An arginine stood out on a loop of the target, the YgjP-like metallopeptidase domain-containing protein from Helicobacter pylori, where it met both a loop and a helix of a 66-residue minibinder. All structures and binding effects described here were computed, and none was measured.

Target sequence: MHVHQKTSLKNRLKVLENYYRQVLREKIQTYINQYEKILNKSIQGFKIQKMKRIWGSCNIAKRALLFNLELAKAPSEGIEYVVVHELLHLKTRHHNEYLRDLLSLYLPNWQRAKASLKETYLERS

Starting binder: QSGVHFLPAFDEEDLSPQEVEFLKEFIEEVMNLAFANGSDEDVMSADETDRRFRAFVARKRAELGQ

Predicted structure:
Amino acid sequence: MHVHQKTSLKNRLKVLENYYRQVLREKIQTYINQYEKILNKSIQGFKIQKMKRIWGSCNIAKRALLFNLELAKAPSEGIEYVVVHELLHLKTRHHNEYLRDLLSLYLPNWQRAKASLKETYLERS
Amino acid sequence: QSGVHFLPAFDEEDLSPQEVEFLKEFIEEVMNLAFANGSDEDVMSADETDRRFRAFVARKRAELGQ
């Protein structure tokens, strides 16, 4: 097998991954725009990283979010759930006992969305 | 303690409080590197993050199983 063919396949896979990253970024940004208004909270920004164990995270003090690139494989309602979940940390801060109540208020079907993410996780590459 | 919260892809009941705190510290490191980087490219591979977490869990289990 020629080194050039192997390098070309690697480059094509990187291009595809970058496409999924761009699509996911646009979906996340759309939900952030919507829910920042609803929650009256703002973020400094977000990043997308390929990870194996988490869907998302929030640094409350920095108002910074991190999302897993693997969310690109999830249904849009699963992506919406993760975005809302991470934004709600800005409202609850360290009182996470209220997070599920706020999820139910703002995203009544959140448990179905969470279940769809569990299915996506089990199909991981 | 870290000011980072996360949504696990796995069942949260599988982690001890110490394991949760380690993961928070690790995620905070990834976030800091990602935000310092001007691009959206991965600052650490998914395999590397998993390897570091697995090593931590293995170390904690050995301490408890002695």
């Amino acid at each position: 097998m020629h080194v050039h063919q192997k390098t070309s396949l690697k480059n094509r896979l990187k291009v595809l991954e970058n496409y999924y990253r761009q699509v996911l970024r646009e979906k996340i940004q759309t939900y952030i725009n919507q829910y920042e208004k609803i929650l009256n909270k703002s973020i400094q920004g977000f990043k997308i990283q390929k990870m194996k164990r988490i869907w998302g995270s929030c640094n409350i003090a920095k108002r910074a979010l991190l999302f897993n690139l693997e969310l690109a494989k999830a249904p849009s309602e699963g992506i919406e759930y993760v975005v809302v979940h991470e934004l709600l940390h800005l409202k609850t801060r360290h009182h996470n006992e209220y997070l599920r109540d706020l999820l139910s208020l703002y995203l009544p079907n959140w448990q179905r969305a969470k279940a769809s993410l569990k299915e996506t996780y089990l199909e991981r590459s | 303690q870290s000011g980072v919260h996360f949504l696990p892809a796995f069942d949260e009941e599988d982690l001890s409080p110490q394991e949760v705190e380690f993961l928070k510290e690790f995620i905070e490191e990834v976030m800091n590197l990602a935000f310092a980087n001007g691009s959206d490219e991965d600052v650490m591979s998914a395999d590397e993050t998993d390897r570091r977490f697995r090593a931590f869990v293995a170390r904690k289990r050995a301490e408890l199983g002695q």

That arginine was target Arg53. Beside it, binder residues 4 to 8 formed a strand paired with a target strand. The binder's first helix covered target Ile54 and Leu66, while an acidic loop and the second helix faced several basic residues. Each variant carried two binder mutations and was compared with the incumbent, the best design so far.

## Variant 1: positions 34 and 38

Mutating alanine 34 to glutamine and glycine 38 to tryptophan was predicted to be detrimental to binding, relative to the starting design. On the first helix, Gln34 added hydrogen bonds to target Lys47 and Gln49, while Trp38 in the following loop lay against target Gln44, Gly45 and Lys47. However, binder Asn32 and Asp40 lost hydrogen bonds to target Lys62 and Arg21, so the added bulk may have unsettled neighboring contacts. Neither mutation was kept.

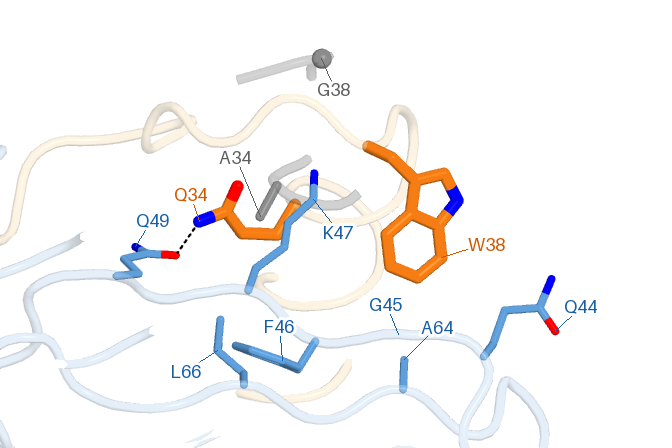
Alanine 34 to glutamine and glycine 38 to tryptophan near target Gln44, Lys47 and Gln49, with old side chains gray, new ones orange and target residues blue. In every panel, a dashed line is a polar contact in that particular model; only those that persist from model to model count as bonds in the text.

## Variant 2: positions 9 and 37

As a result of alanine 9 to lysine and asparagine 37 to glutamine, predicted affinity increased. Just past the binder strand, Lys9 kept alanine's backbone hydrogen bond to target Arg53 and added packing against that residue, plausibly through its long aliphatic stem. Gln37, on the first helix, gave up a backbone hydrogen bond to target Lys47. Neither mutation was tested alone, and both entered the new incumbent.

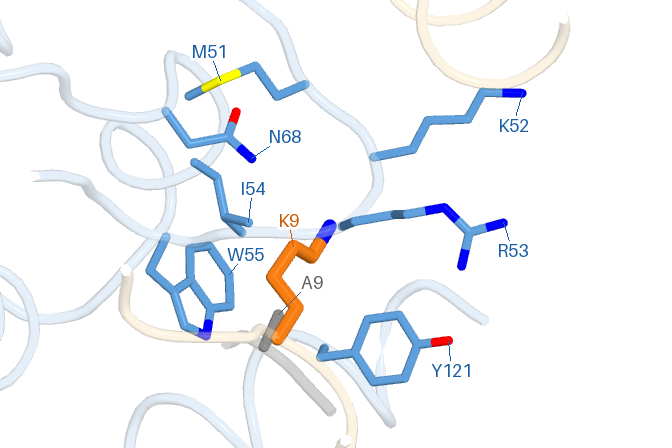
Alanine 9 to lysine beside target Arg53, Ile54, Trp55 and Tyr121.

## Variant 3: positions 4 and 31

Valine 4 to leucine and methionine 31 to tryptophan were evaluated together, and this binder was predicted to bind far more weakly than the incumbent. Binder Val4 on the strand and Met31 on the first helix had both touched target Asn59, with Met31 also reaching target Ser57, Ala64, Leu65 and Leu66. Larger residues may have overcrowded this junction, but the complex could not be modelled reliably.

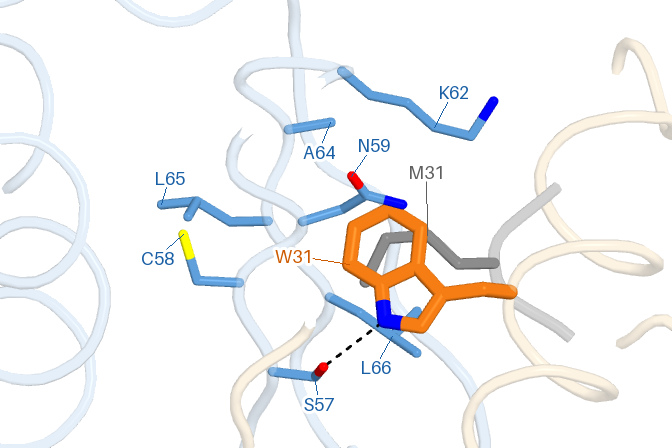
Methionine 31 to tryptophan near target Asn59, Ala64, Leu65 and Leu66.

## Variant 4: positions 10 and 12

Relative to the incumbent, phenylalanine 10 to proline with glutamate 12 to alanine greatly strengthened the predicted association. Pro10 rested on target Tyr121 as phenylalanine had, and Ala12 only grazed target Arg53, replacing a glutamate with no steady partner. Nearby, binder Lys9 gained a salt bridge to target Glu70 and a hydrogen bond to the backbone of target Lys52. Proline restricts backbone motion and alanine removed a charge from an acidic stretch, so together they may have settled the loop. Both were carried forward.

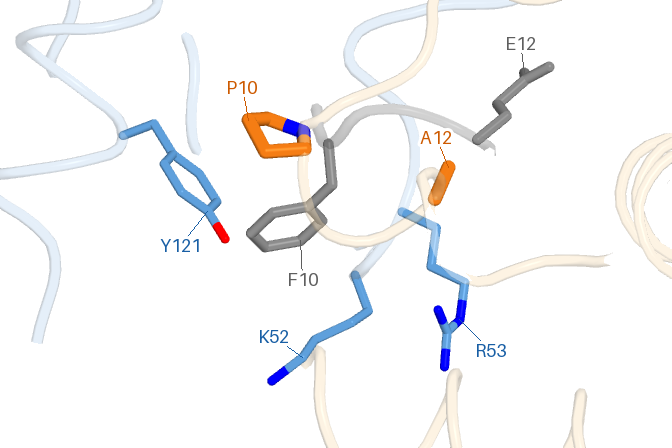
Phenylalanine 10 to proline and glutamate 12 to alanine beside target Lys52, Arg53 and Tyr121.

## Variant 5: positions 15 and 42

Leucine 15 to aspartate with aspartate 42 to glutamate was expected to harm binding relative to the new incumbent. Both loop residues gained salt bridges, Asp15 to target Arg53 and Glu42 to target Arg21. Yet leucine's packing on that Arg53 disappeared, as did contacts from binder Asp11 to target Lys52 and Arg53. Charge pairing apparently did not repay the lost fit.

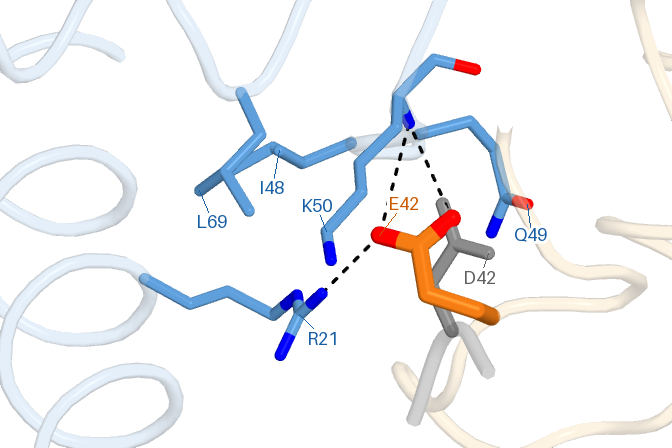
Aspartate 42 to glutamate near target Arg21, Gln49 and Lys50.

## Variant 6: positions 5 and 9

With histidine 5 to serine and lysine 9 to isoleucine, computed affinity fell sharply. Ser5 preserved the strand pairing but lost histidine's packing on target Ile60 and its hydrogen bond to target Asn96. Ile9 packed on the same residues as lysine but, lacking an amino group, lost the bonds to target Glu70 and the Lys52 backbone.

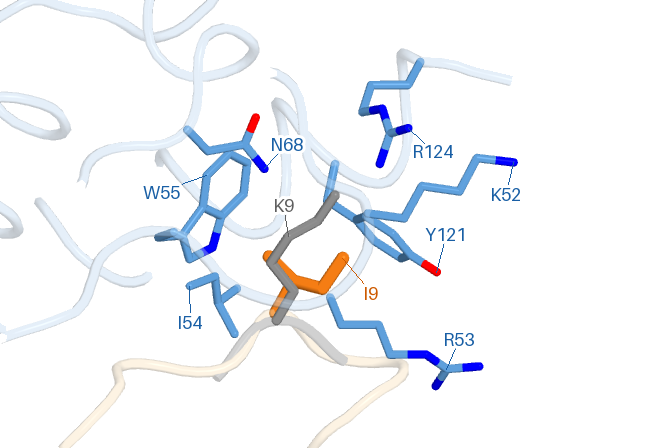
Lysine 9 to isoleucine among target Lys52, Arg53, Trp55 and Tyr121.

## Variant 7: positions 12 and 42

A binder combining alanine 12 to glutamate and aspartate 42 to phenylalanine was predicted to bind much more weakly than the incumbent. Asp42 had touched target Gln49 and hydrogen-bonded to the backbone of target Lys50, whereas the nonpolar Phe42 found no lasting contact. Glu12 formed a salt bridge with target Arg53, but binder Asp11 lost its grip there.

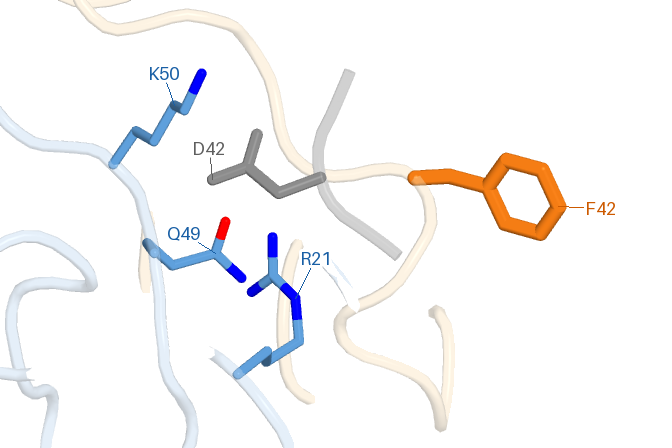
Aspartate 42 to phenylalanine near target Arg21, Gln49 and Lys50.

## Variant 8: positions 11 and 46

Compared with the incumbent, aspartate 11 to tyrosine with alanine 46 to glutamine greatly weakened the modelled association. Asp11 had hydrogen-bonded to target Tyr121 and made a backbone hydrogen bond with target Arg53. The bulkier Tyr11 lost both and lay against target Lys118, Tyr121 and Leu122. On the second helix, Gln46 extended its packing from target Lys52 to Lys50 and Met51, seemingly without compensating.

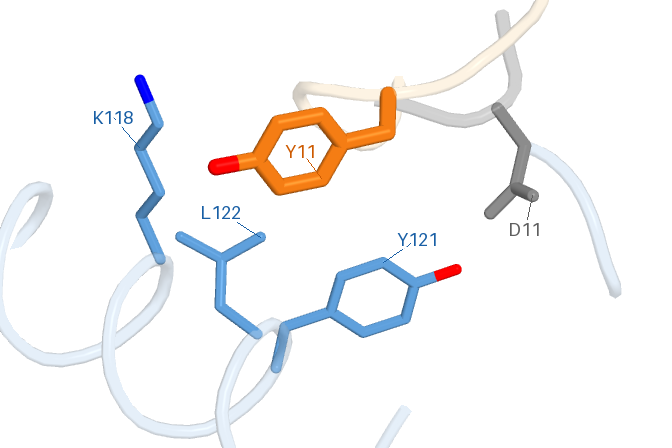
Aspartate 11 to tyrosine near target Lys118, Tyr121 and Leu122, with the old binder laid onto the new pose.

## Variant 9: positions 23 and 53

Leucine 23 to phenylalanine with phenylalanine 53 to tyrosine was predicted to be highly detrimental. On the first helix, Phe23 pressed against target Arg53 and Ile54, which leucine had only brushed. On the second, binder Tyr53 kept phenylalanine's contact with target Arg53. Binder Asp11 lost packing and its hydrogen bond to target Tyr121, suggesting that extra bulk around the arginine displaced the loop.

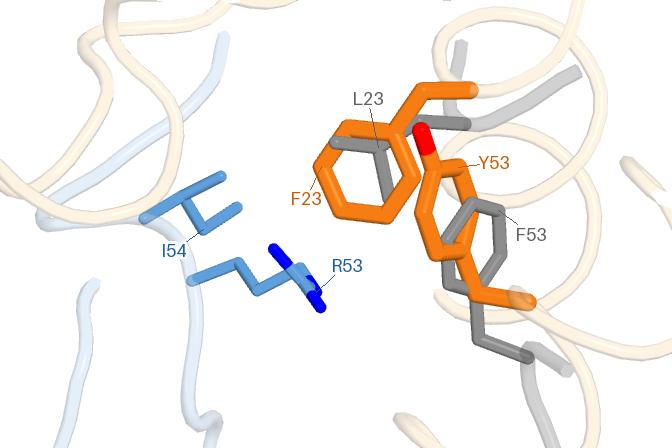
Leucine 23 to phenylalanine and phenylalanine 53 to tyrosine beside target Arg53 and Ile54.

## Variant 10: positions 9 and 11

Following lysine 9 to isoleucine and aspartate 11 to serine, predicted affinity decreased. Ile9 again lacked the salt bridge to target Glu70. Ser11 retained a hydrogen bond to target Tyr121, but this shorter, neutral residue lost aspartate's contacts with target Lys52 and Arg53. Either loss could have contributed.

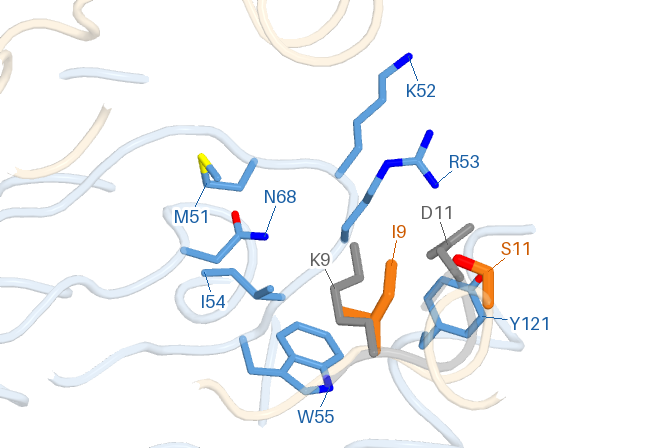
Lysine 9 to isoleucine and aspartate 11 to serine near target Lys52, Arg53 and Tyr121.

## Variant 11: positions 5 and 12

Histidine 5 to arginine was evaluated with alanine 12 to glutamate, and computed binding was far weaker than the incumbent's. Arg5 kept its backbone bond to target Cys58 and its packing on target His89 but, like serine, missed target Ile60 and Asn96, which may favor a compact polar ring. Glu12 again paired with target Arg53 while binder Asp11 lost contacts.

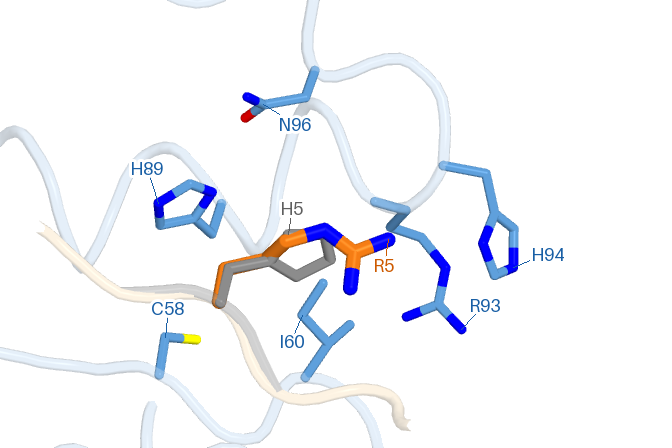
Histidine 5 to arginine among target Cys58, Ile60, His89 and Asn96.

## Variant 12: positions 8 and 28

Relative to the incumbent, proline 8 to isoleucine with glutamate 28 to asparagine severely weakened the predicted association. Position 8, at the end of the strand, only skimmed target Arg53, Ile54 and Trp55 in either form, and Asn28 on the first helix gained a hydrogen bond to target Asn59. These contacts did not explain the drop. Proline may have braced the following binder loop, since Asp11 lost contacts and Lys9 came close to the like-charged target Arg124.

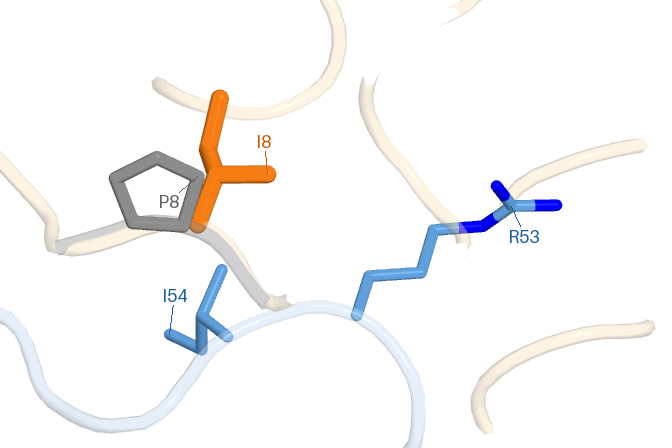
Proline 8 to isoleucine beside target Arg53 and Ile54.

## Variant 13: positions 15 and 54

Leucine 15 to tyrosine with arginine 54 to methionine was expected to be unfavorable for binding. Met54, on the second helix, removed a positive charge near target Arg53, and Tyr15 exchanged packing on that arginine for a hydrogen bond. Binder Asp11 gained a salt bridge to it but lost packing and a backbone bond. Better charge matching seemed not to offset the looser fit.

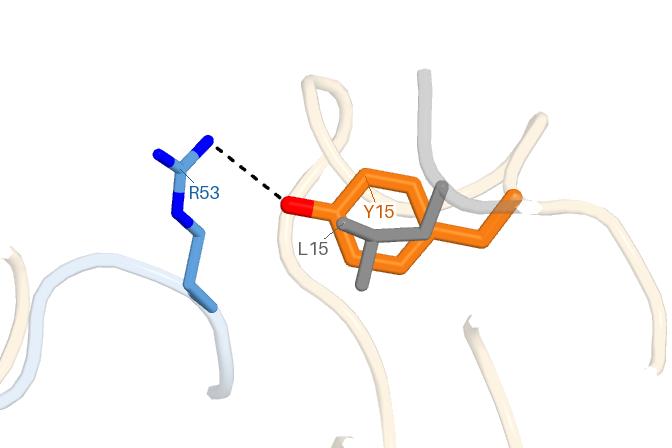
Leucine 15 to tyrosine beside target Arg53.

## Variant 14: positions 6 and 12

As a result of phenylalanine 6 to glutamate and alanine 12 to glutamate, modelled affinity dropped steeply. Phe6 on the strand had covered target Ile54 and Ser57. Glu6 touched only the isoleucine, placing a charge against a nonpolar side chain, probably at a desolvation cost. Glu12's salt bridge to target Arg53 once more coincided with lost contacts at binder Asp11.

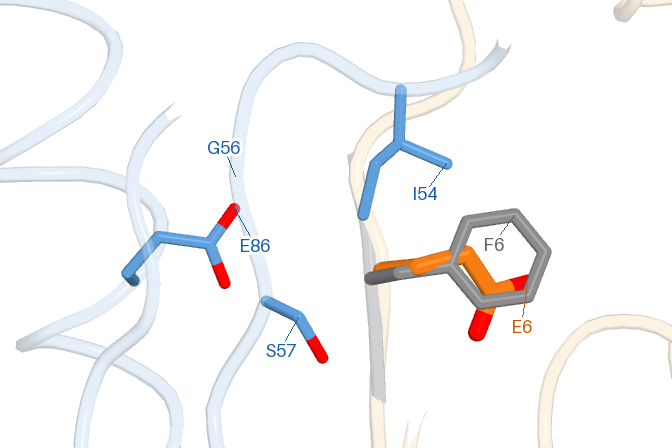
Phenylalanine 6 to glutamate near target Ile54, Ser57 and Glu86.

## Variant 15: positions 10 and 27

The binder with proline 10 to tryptophan and isoleucine 27 to methionine was predicted to bind more weakly than the incumbent. Trp10 left target Tyr121 for Trp55 and Lys118, and neighboring binder Asp11 lost packing. Met27 on the first helix still touched target Ile54. Both replacements allow more motion, which may have made the bound shape costlier to adopt.

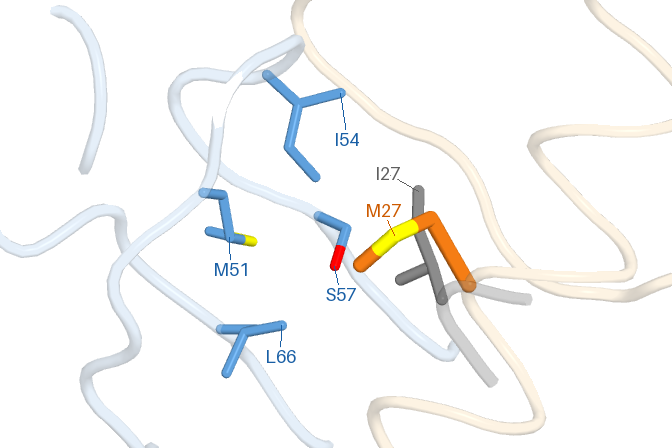
Isoleucine 27 to methionine near target Met51, Ile54 and Leu66.

## Variant 16: positions 6 and 27

Against the incumbent, phenylalanine 6 to tyrosine with isoleucine 27 to histidine greatly weakened the computed association. Both residues kept their packing partners, including target Ile54, and His27 also reached target Met51. Each, however, brought a polar group to a largely nonpolar patch, where it may have gone unsatisfied. Binder Asp47 also lost its salt bridge to target Lys52.

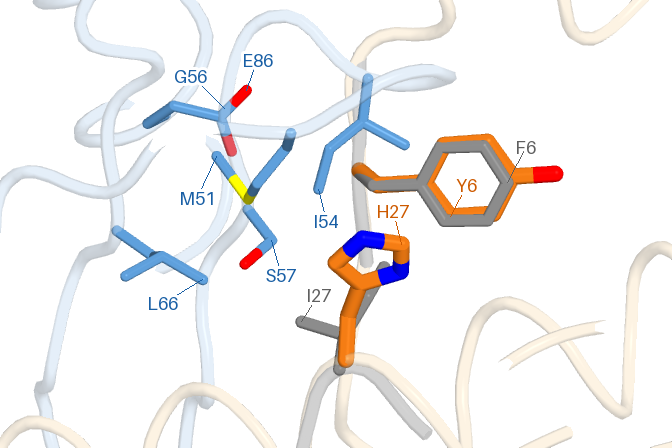
Phenylalanine 6 to tyrosine and isoleucine 27 to histidine around target Met51, Ile54 and Ser57.

## Variant 17: positions 4 and 11

Valine 4 to phenylalanine with aspartate 11 to tyrosine was predicted to be very damaging to binding. Phe4 lay on target Ser57 instead of Asn59, perhaps because the ring did not fit valine's space. Tyr11 touched only target Arg53 and again made neither of aspartate's hydrogen bonds.

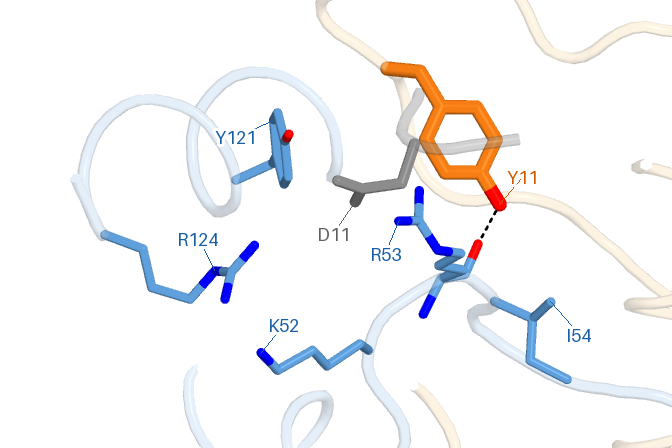
Aspartate 11 to tyrosine near target Lys52, Arg53 and Tyr121.

## What the predictions favored

Variant 4 was the best design overall, with far stronger predicted binding than the start and a confidently modelled interface. It carried alanine 9 to lysine, phenylalanine 10 to proline, glutamate 12 to alanine and asparagine 37 to glutamine.

Final binder: QSGVHFLPKPDAEDLSPQEVEFLKEFIEEVMNLAFAQGSDEDVMSADETDRRFRAFVARKRAELGQ

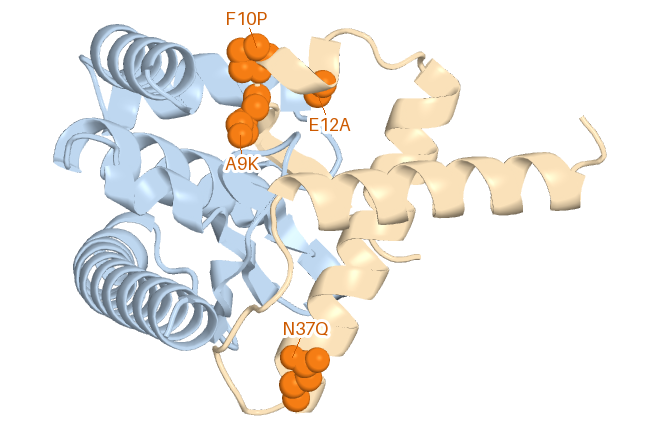
The whole final complex, with the target pale blue, the binder pale orange and side chains that differ from the start as orange spheres.

Because mutations came in pairs, preferences at single positions remained inferences. The predictions favored a binder strand paired with target Trp55 to Cys58, carrying a small Val4, a His5 that reached target Ile60 and Asn96, and a rigid Pro8. Binder Phe6 and Ile27 gave target Ile54 nonpolar cover, and a flexible Met31 fitted against target Asn59 and Leu66. Binder Leu7 and Phe35 added hydrophobic packing, while Asp40, Glu41, Asp47 and Asp50 paired with basic target residues, although these six were never varied.

Around target Arg53, the favored binder loop had Lys9 to reach target Glu70, Pro10 against target Tyr121, a compact acidic Asp11, a small neutral Ala12 and an aliphatic Leu15. A short Asp42 suited the backbone of target Lys50. The predictions argued against polar groups at binder positions 6 and 27, bulky aromatics at 4, 11, 23, 31 and 42, and extra salt bridges to target Arg53 that came at the expense of the loop's close fit.